Engineer: An exposed tryptophan marks this site on the target, a DUF7674 domain-containing protein from Rhodobacterales. The starting design is a 68-residue minibinder.

Target: MYRDFRSKFPELARAADTRHVKTWDSVEDDTAFSWFESLAGVINDQMEAERQGADLALVFSYFEEKLSESDEEVVNCIDVSFVENLFWRVKPKSAVNVWPKMPNSLQKLYLNFHGRPPIED

Starting binder: PTLEELLARFDELVAIVGEDNEHVIQYRVAVENYLKNYKDESIIKSRIAYPIQILEGLAAVQERRRNQ

The two are predicted to dock like this:
Amino acid sequence: MYRDFRSKFPELARAADTRHVKTWDSVEDDTAFSWFESLAGVINDQMEAERQGADLALVFSYFEEKLSESDEEVVNCIDVSFVENLFWRVKPKSAVNVWPKMPNSLQKLYLNFHGRPPIED
Amino acid sequence: PTLEELLARFDELVAIVGEDNEHVIQYRVAVENYLKNYKDESIIKSRIAYPIQILEGLAAVQERRRNQ
């Protein structure tokens, strides 16, 4: 998943690398699980800035496909590292434009963890 | 380990990394959500392992930066 995502979304991956280095000092293959937290942070920043440089619908469709195709480790990475950290400190007004782009499978993971959607106060 | 032991380890790491650290603030909320929104104790224990691993990693980064 890690190398495949980087190949398909190189601009987002570069932004996630930059964010990851600020926290962890490096990007290494053995930190690939936590890298998806850094990716969620990039997407959160883009939502707040209202800069949708990447096609978020394509990114969410990628993760939807991986949830249906992949083993427990990949599913757990998408759930715990990416989805849990999505919308962190994002205002409901900014989240309302993004939440509907998320497939049902990703929305369910978010709701299981947070108990409510990011579009409510 | 018991849930109580995992929570105690997490709290210890919060003190080591620092309460004002942005990831600490975020993962304290995550632990609260696991306890509030998940009903199966074995699942809660499994999920708390990740915040512990993250904070252990941050403590290691802080130590590395002190030695530079």

Analyst: The structures and outcomes here are all computed, not measured. That tryptophan is W24, and the binder's third helix lies against it, while its second helix runs past the target's W88 and F113. Each step mutates the best design so far, the template.

Engineer: Binder Q26, in helix 2, hydrogen-bonds to target N85 and rests against W88. Would Q26N lose grip on the target?

Analyst: Yes, its predicted grip loosens sharply. No reliable bound arrangement emerges, so the new contacts are unknown. The shorter amide may fit this spot less well.

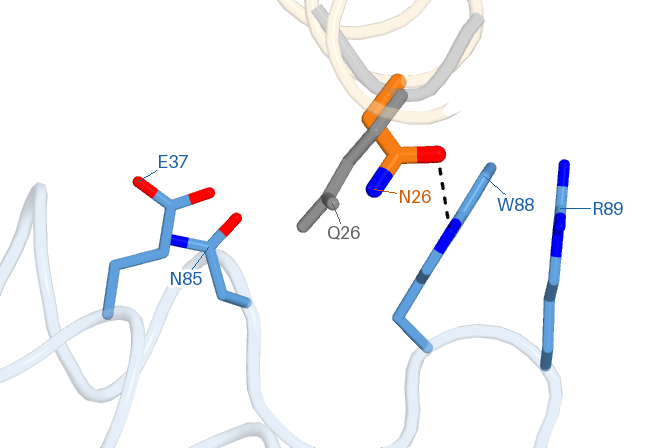
Q26N near target E37, N85, W88 and R89, with the old side chain gray, the new one orange and target residues blue. Dashes in these pictures mark polar contacts in a single prediction; the text follows the consensus of the predictions, so the two can differ.

Engineer: Binder V61, in helix 3, touches target W24. How does V61Y change binding?

Analyst: It severely erodes predicted binding. The binder cannot be placed with confidence, though a tyrosine ring may be too bulky here.

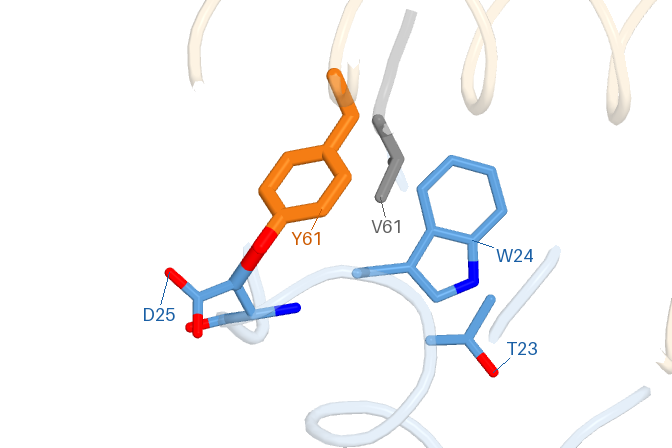
V61Y with target T23, W24 and D25.

Engineer: Binder I54, on the same helix, also meets target W24. Does I54F leave binding unchanged?

Analyst: No, computed binding goes up, and I54F enters the template. The ring contacts both W24 and target E37. Broader packing probably outweighs the loss of binder E22's salt bridge to target R89 and the hydrogen bonds from binder H23 and Y27 to E37.

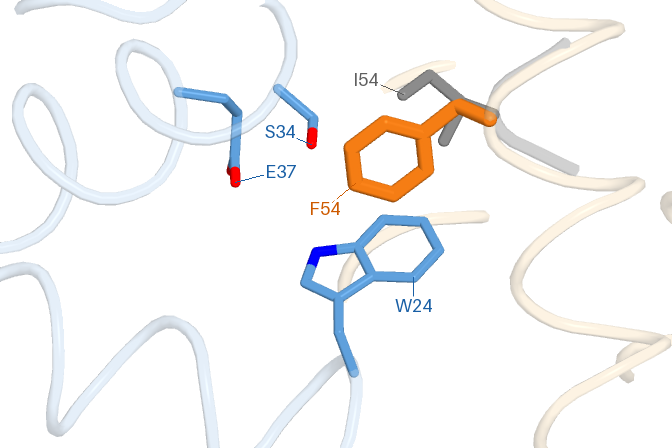
I54F with target W24, S34 and E37.

Engineer: Binder R47, in helix 3, forms salt bridges with target D79 and E84 and leans on V80. Does R47I bind more tightly than the template?

Analyst: No, predicted binding is far weaker, with no dependable placement of the binder. Isoleucine cannot pair with those acids, which likely explains it.

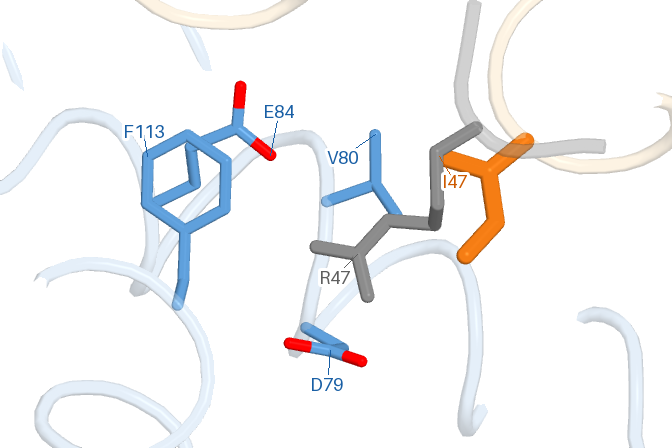
R47I with target D79, V80, E84 and F113.

Engineer: Binder N37, ending helix 2, hydrogen-bonds to the backbone of target F113. Does N37Y compromise binding?

Analyst: Yes, heavily, in the prediction. Tyrosine lies against target H114 and G115, but that packing apparently cannot replace the backbone hydrogen bond.

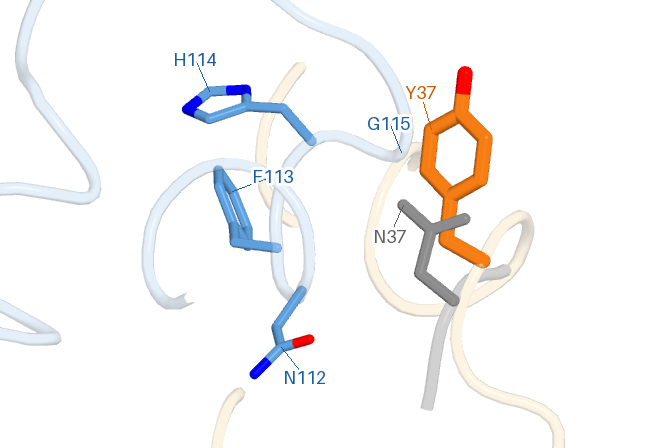
N37Y with target N112, F113, H114 and G115.

Engineer: Binder R65, in helix 3, hydrogen-bonds to target K22's backbone and pairs with D25. Is R65S a gain, loss or wash?

Analyst: A large predicted loss. Serine makes no lasting contact, presumably because it lacks both arginine's reach and its charge.

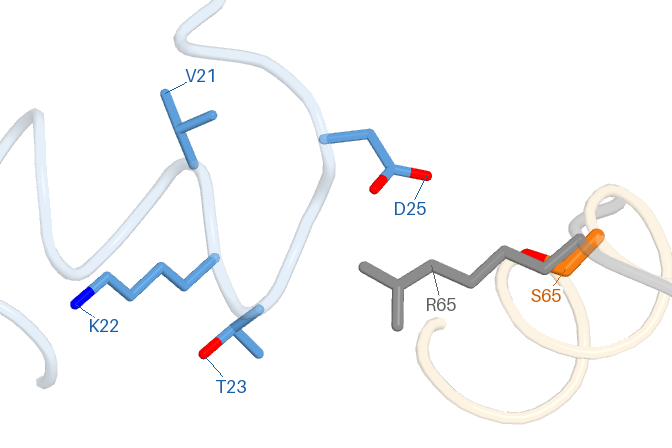
R65S with target V21, K22, T23 and D25.

Engineer: Binder Y38, in a loop, sits against target N112 and F113. Would Y38P loosen the grip?

Analyst: Yes, the modelled grip loosens. Proline has no stable contact with the target, and binder N37 loses its bond to F113, although binder R64 gains one to target W24's backbone. Removing the aromatic ring and constraining the loop may both hurt.

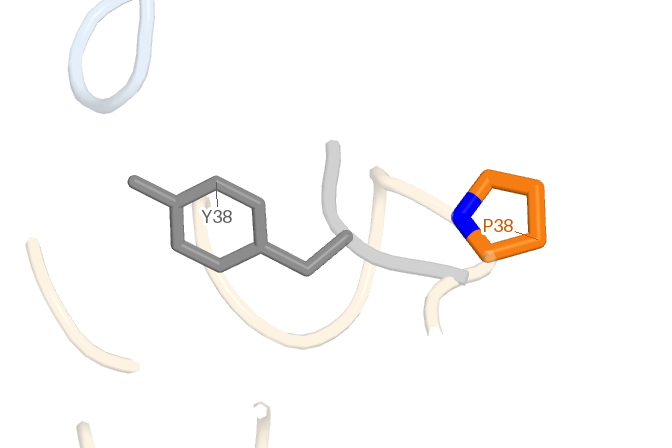
Y38P, with the old binder laid onto the new pose and no target residue close enough to draw.

Engineer: Binder A30, in helix 2, touches target F113. Briefly, what does A30L do?

Analyst: It erodes predicted binding. Leucine keeps F113 and reaches target E84, and the R64 bond appears again. The added contacts don't explain the decline, though a greasy group may crowd the acid.

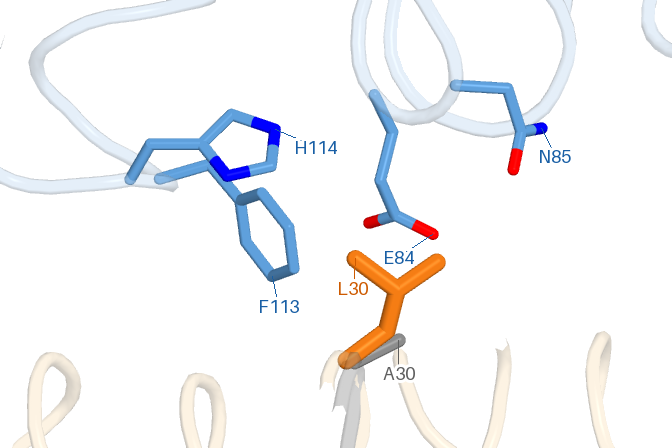
A30L with target E84, N85, F113 and H114.

Engineer: Q26N returns, now on the template carrying F54, where the glutamine still engages target N85 and W88. Is binding unchanged?

Analyst: No, computed binding falls steeply. Yet asparagine keeps both contacts, while binder E22 gains a salt bridge to target R19 and binder I25 meets W88. These contacts leave the loss unexplained.

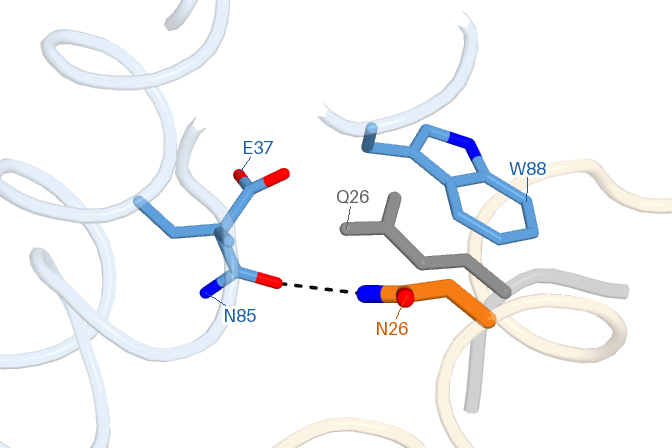
Q26N with target E37, N85 and W88.

Engineer: Binder Y50, in helix 3, lies against target F33 and V80. Does Y50R bind more tightly?

Analyst: No, predicted binding is weaker. Arginine touches the same pair, and binder R64 bonds to target W24's backbone. A charged chain probably suits this hydrophobic patch less than a ring does.

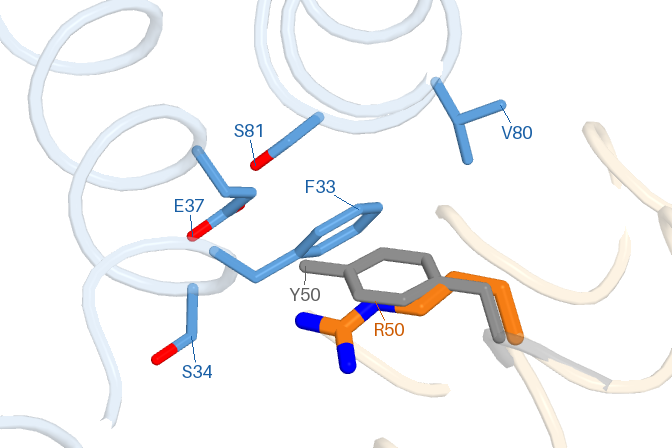
Y50R with target F33, V80 and their neighbours.

Engineer: Back to binder V61, resting on target W24. Does V61N compromise binding?

Analyst: Yes, it is expected to. Asparagine keeps W24 and adds a hydrogen bond to target T23's backbone. Taken with V61Y, this suggests a preference for a compact, nonpolar side chain.

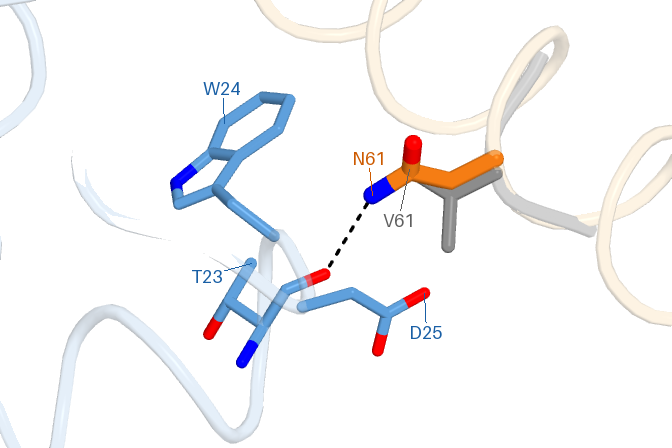
V61N with target T23, W24 and D25.

Engineer: Y50Q replaces the binder tyrosine that covers target F33 and V80. Gain, loss or wash?

Analyst: A computed loss. Glutamine still reaches both, but like arginine it probably covers them less well than a flat aromatic face.

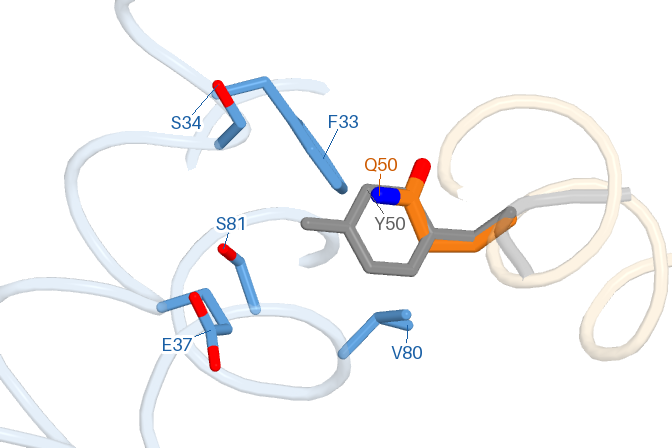
Y50Q with target F33, V80 and their neighbours.

Engineer: Binder P51, in helix 3, has no persistent contact with the target. Would P51K lose grip?

Analyst: No, its predicted grip tightens greatly, and P51K joins I54F in the template. Lysine forms a salt bridge with target E84. Binder E22 gains bonds to target W88 and R89, and binder I25 meets W88, while F54 leaves target E37. The new charge pair and the removal of a helix-straining proline may both contribute.

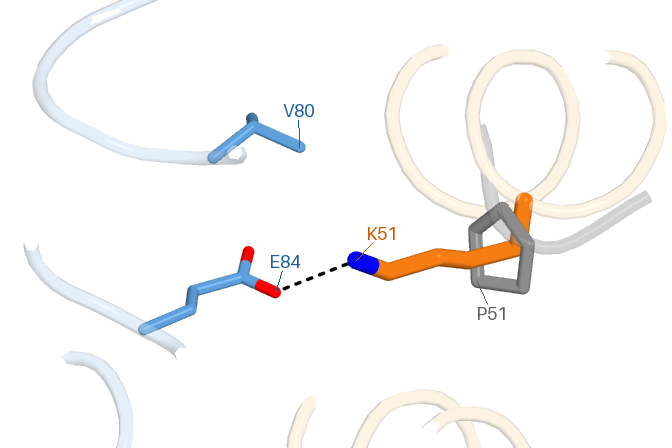
P51K with target V80 and E84.

Engineer: Binder E22, in helix 2, now hydrogen-bonds to target W88 and pairs with R89. How does E22D change binding?

Analyst: It leaves predicted binding about as is, so the template keeps E22. The shorter aspartate holds neither contact, which suggests that those bonds add little.

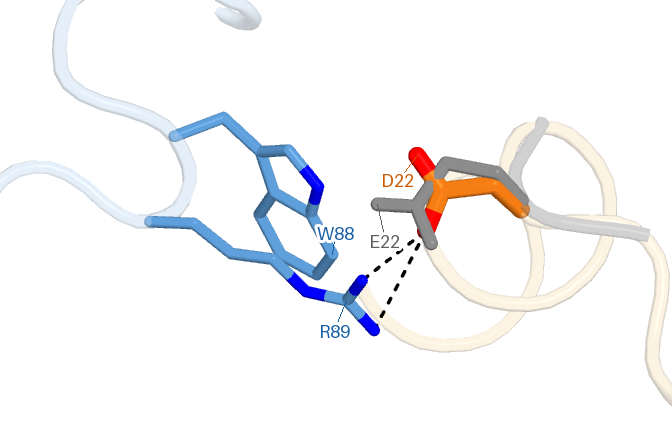
E22D with target W88 and R89.

Engineer: Y38V replaces the binder's loop tyrosine, which contacts target N112 and F113. Does it leave binding unchanged?

Analyst: No, modelled binding drops sharply. Valine retains only F113. With proline also worse, the position seems to need a large ring, though the contacts don't explain why valine costs so much.

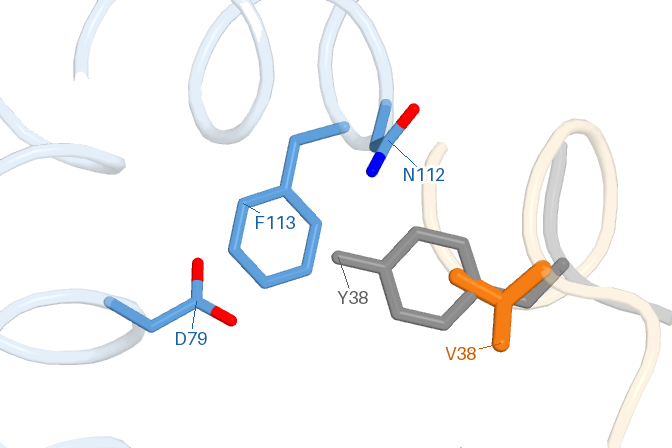
Y38V with target D79, N112 and F113.

Engineer: In the current template, binder Y27 in helix 2 touches and hydrogen-bonds to target E37. Does Y27K bind more tightly?

Analyst: Yes, it is predicted to, and it enters the template. Lysine makes a salt bridge with E37, plausibly a better match for an acid than a neutral hydroxyl. Binder H23 and R64 gain hydrogen bonds to target T23 and W24's backbone, respectively, and binder F54 trades target F33 for E37.

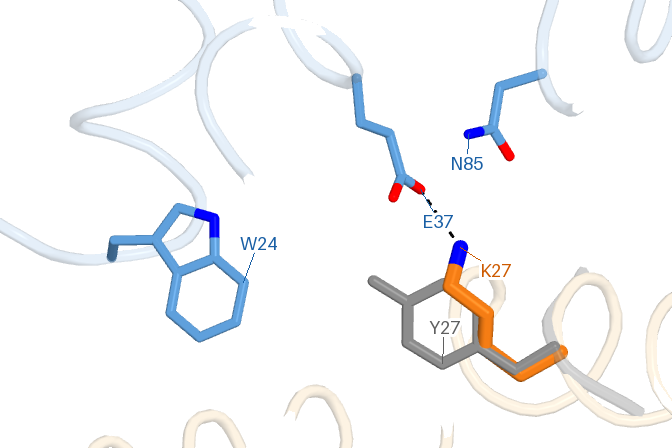
Y27K with target W24, E37 and N85.

Engineer: Which design comes out best overall?

Analyst: I54F+P51K+Y27K, with a confidently modelled interface and far better predicted binding than the start.

Final binder: PTLEELLARFDELVAIVGEDNEHVIQKRVAVENYLKNYKDESIIKSRIAYKIQFLEGLAAVQERRRNQ

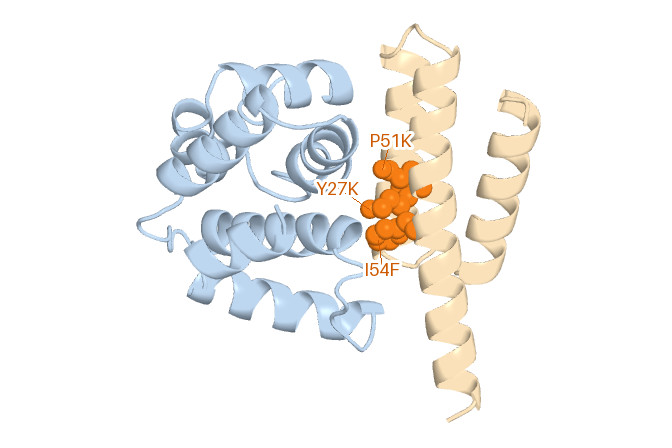
The whole final complex, target pale blue and binder pale orange, with the side chains of I54F+P51K+Y27K as orange spheres.

Engineer: What does this target want from a binder?

Analyst: The predictions favor long, positive side chains facing its acids: binder K27 at target E37, R47 at D79, K51 at E84, and R65 at D25. They favor aromatic rings on its hydrophobic surfaces, with binder F54 on target W24, Y50 on F33 and V80, and Y38 on F113. They also favor particular amides, binder Q26 for target N85 and binder N37 for the backbone of F113. Binder A30 and V61 do best small and nonpolar among the variants tried, while E22 tolerates shortening.

They argue against shortening binder Q26, replacing R47 or R65 with short neutral residues, removing the rings at 38 and 50, adding bulk at 30, 37 or 61, or making 61 polar. An extra contact alone is a poor guide, since several variants gain one and are still predicted to bind more weakly.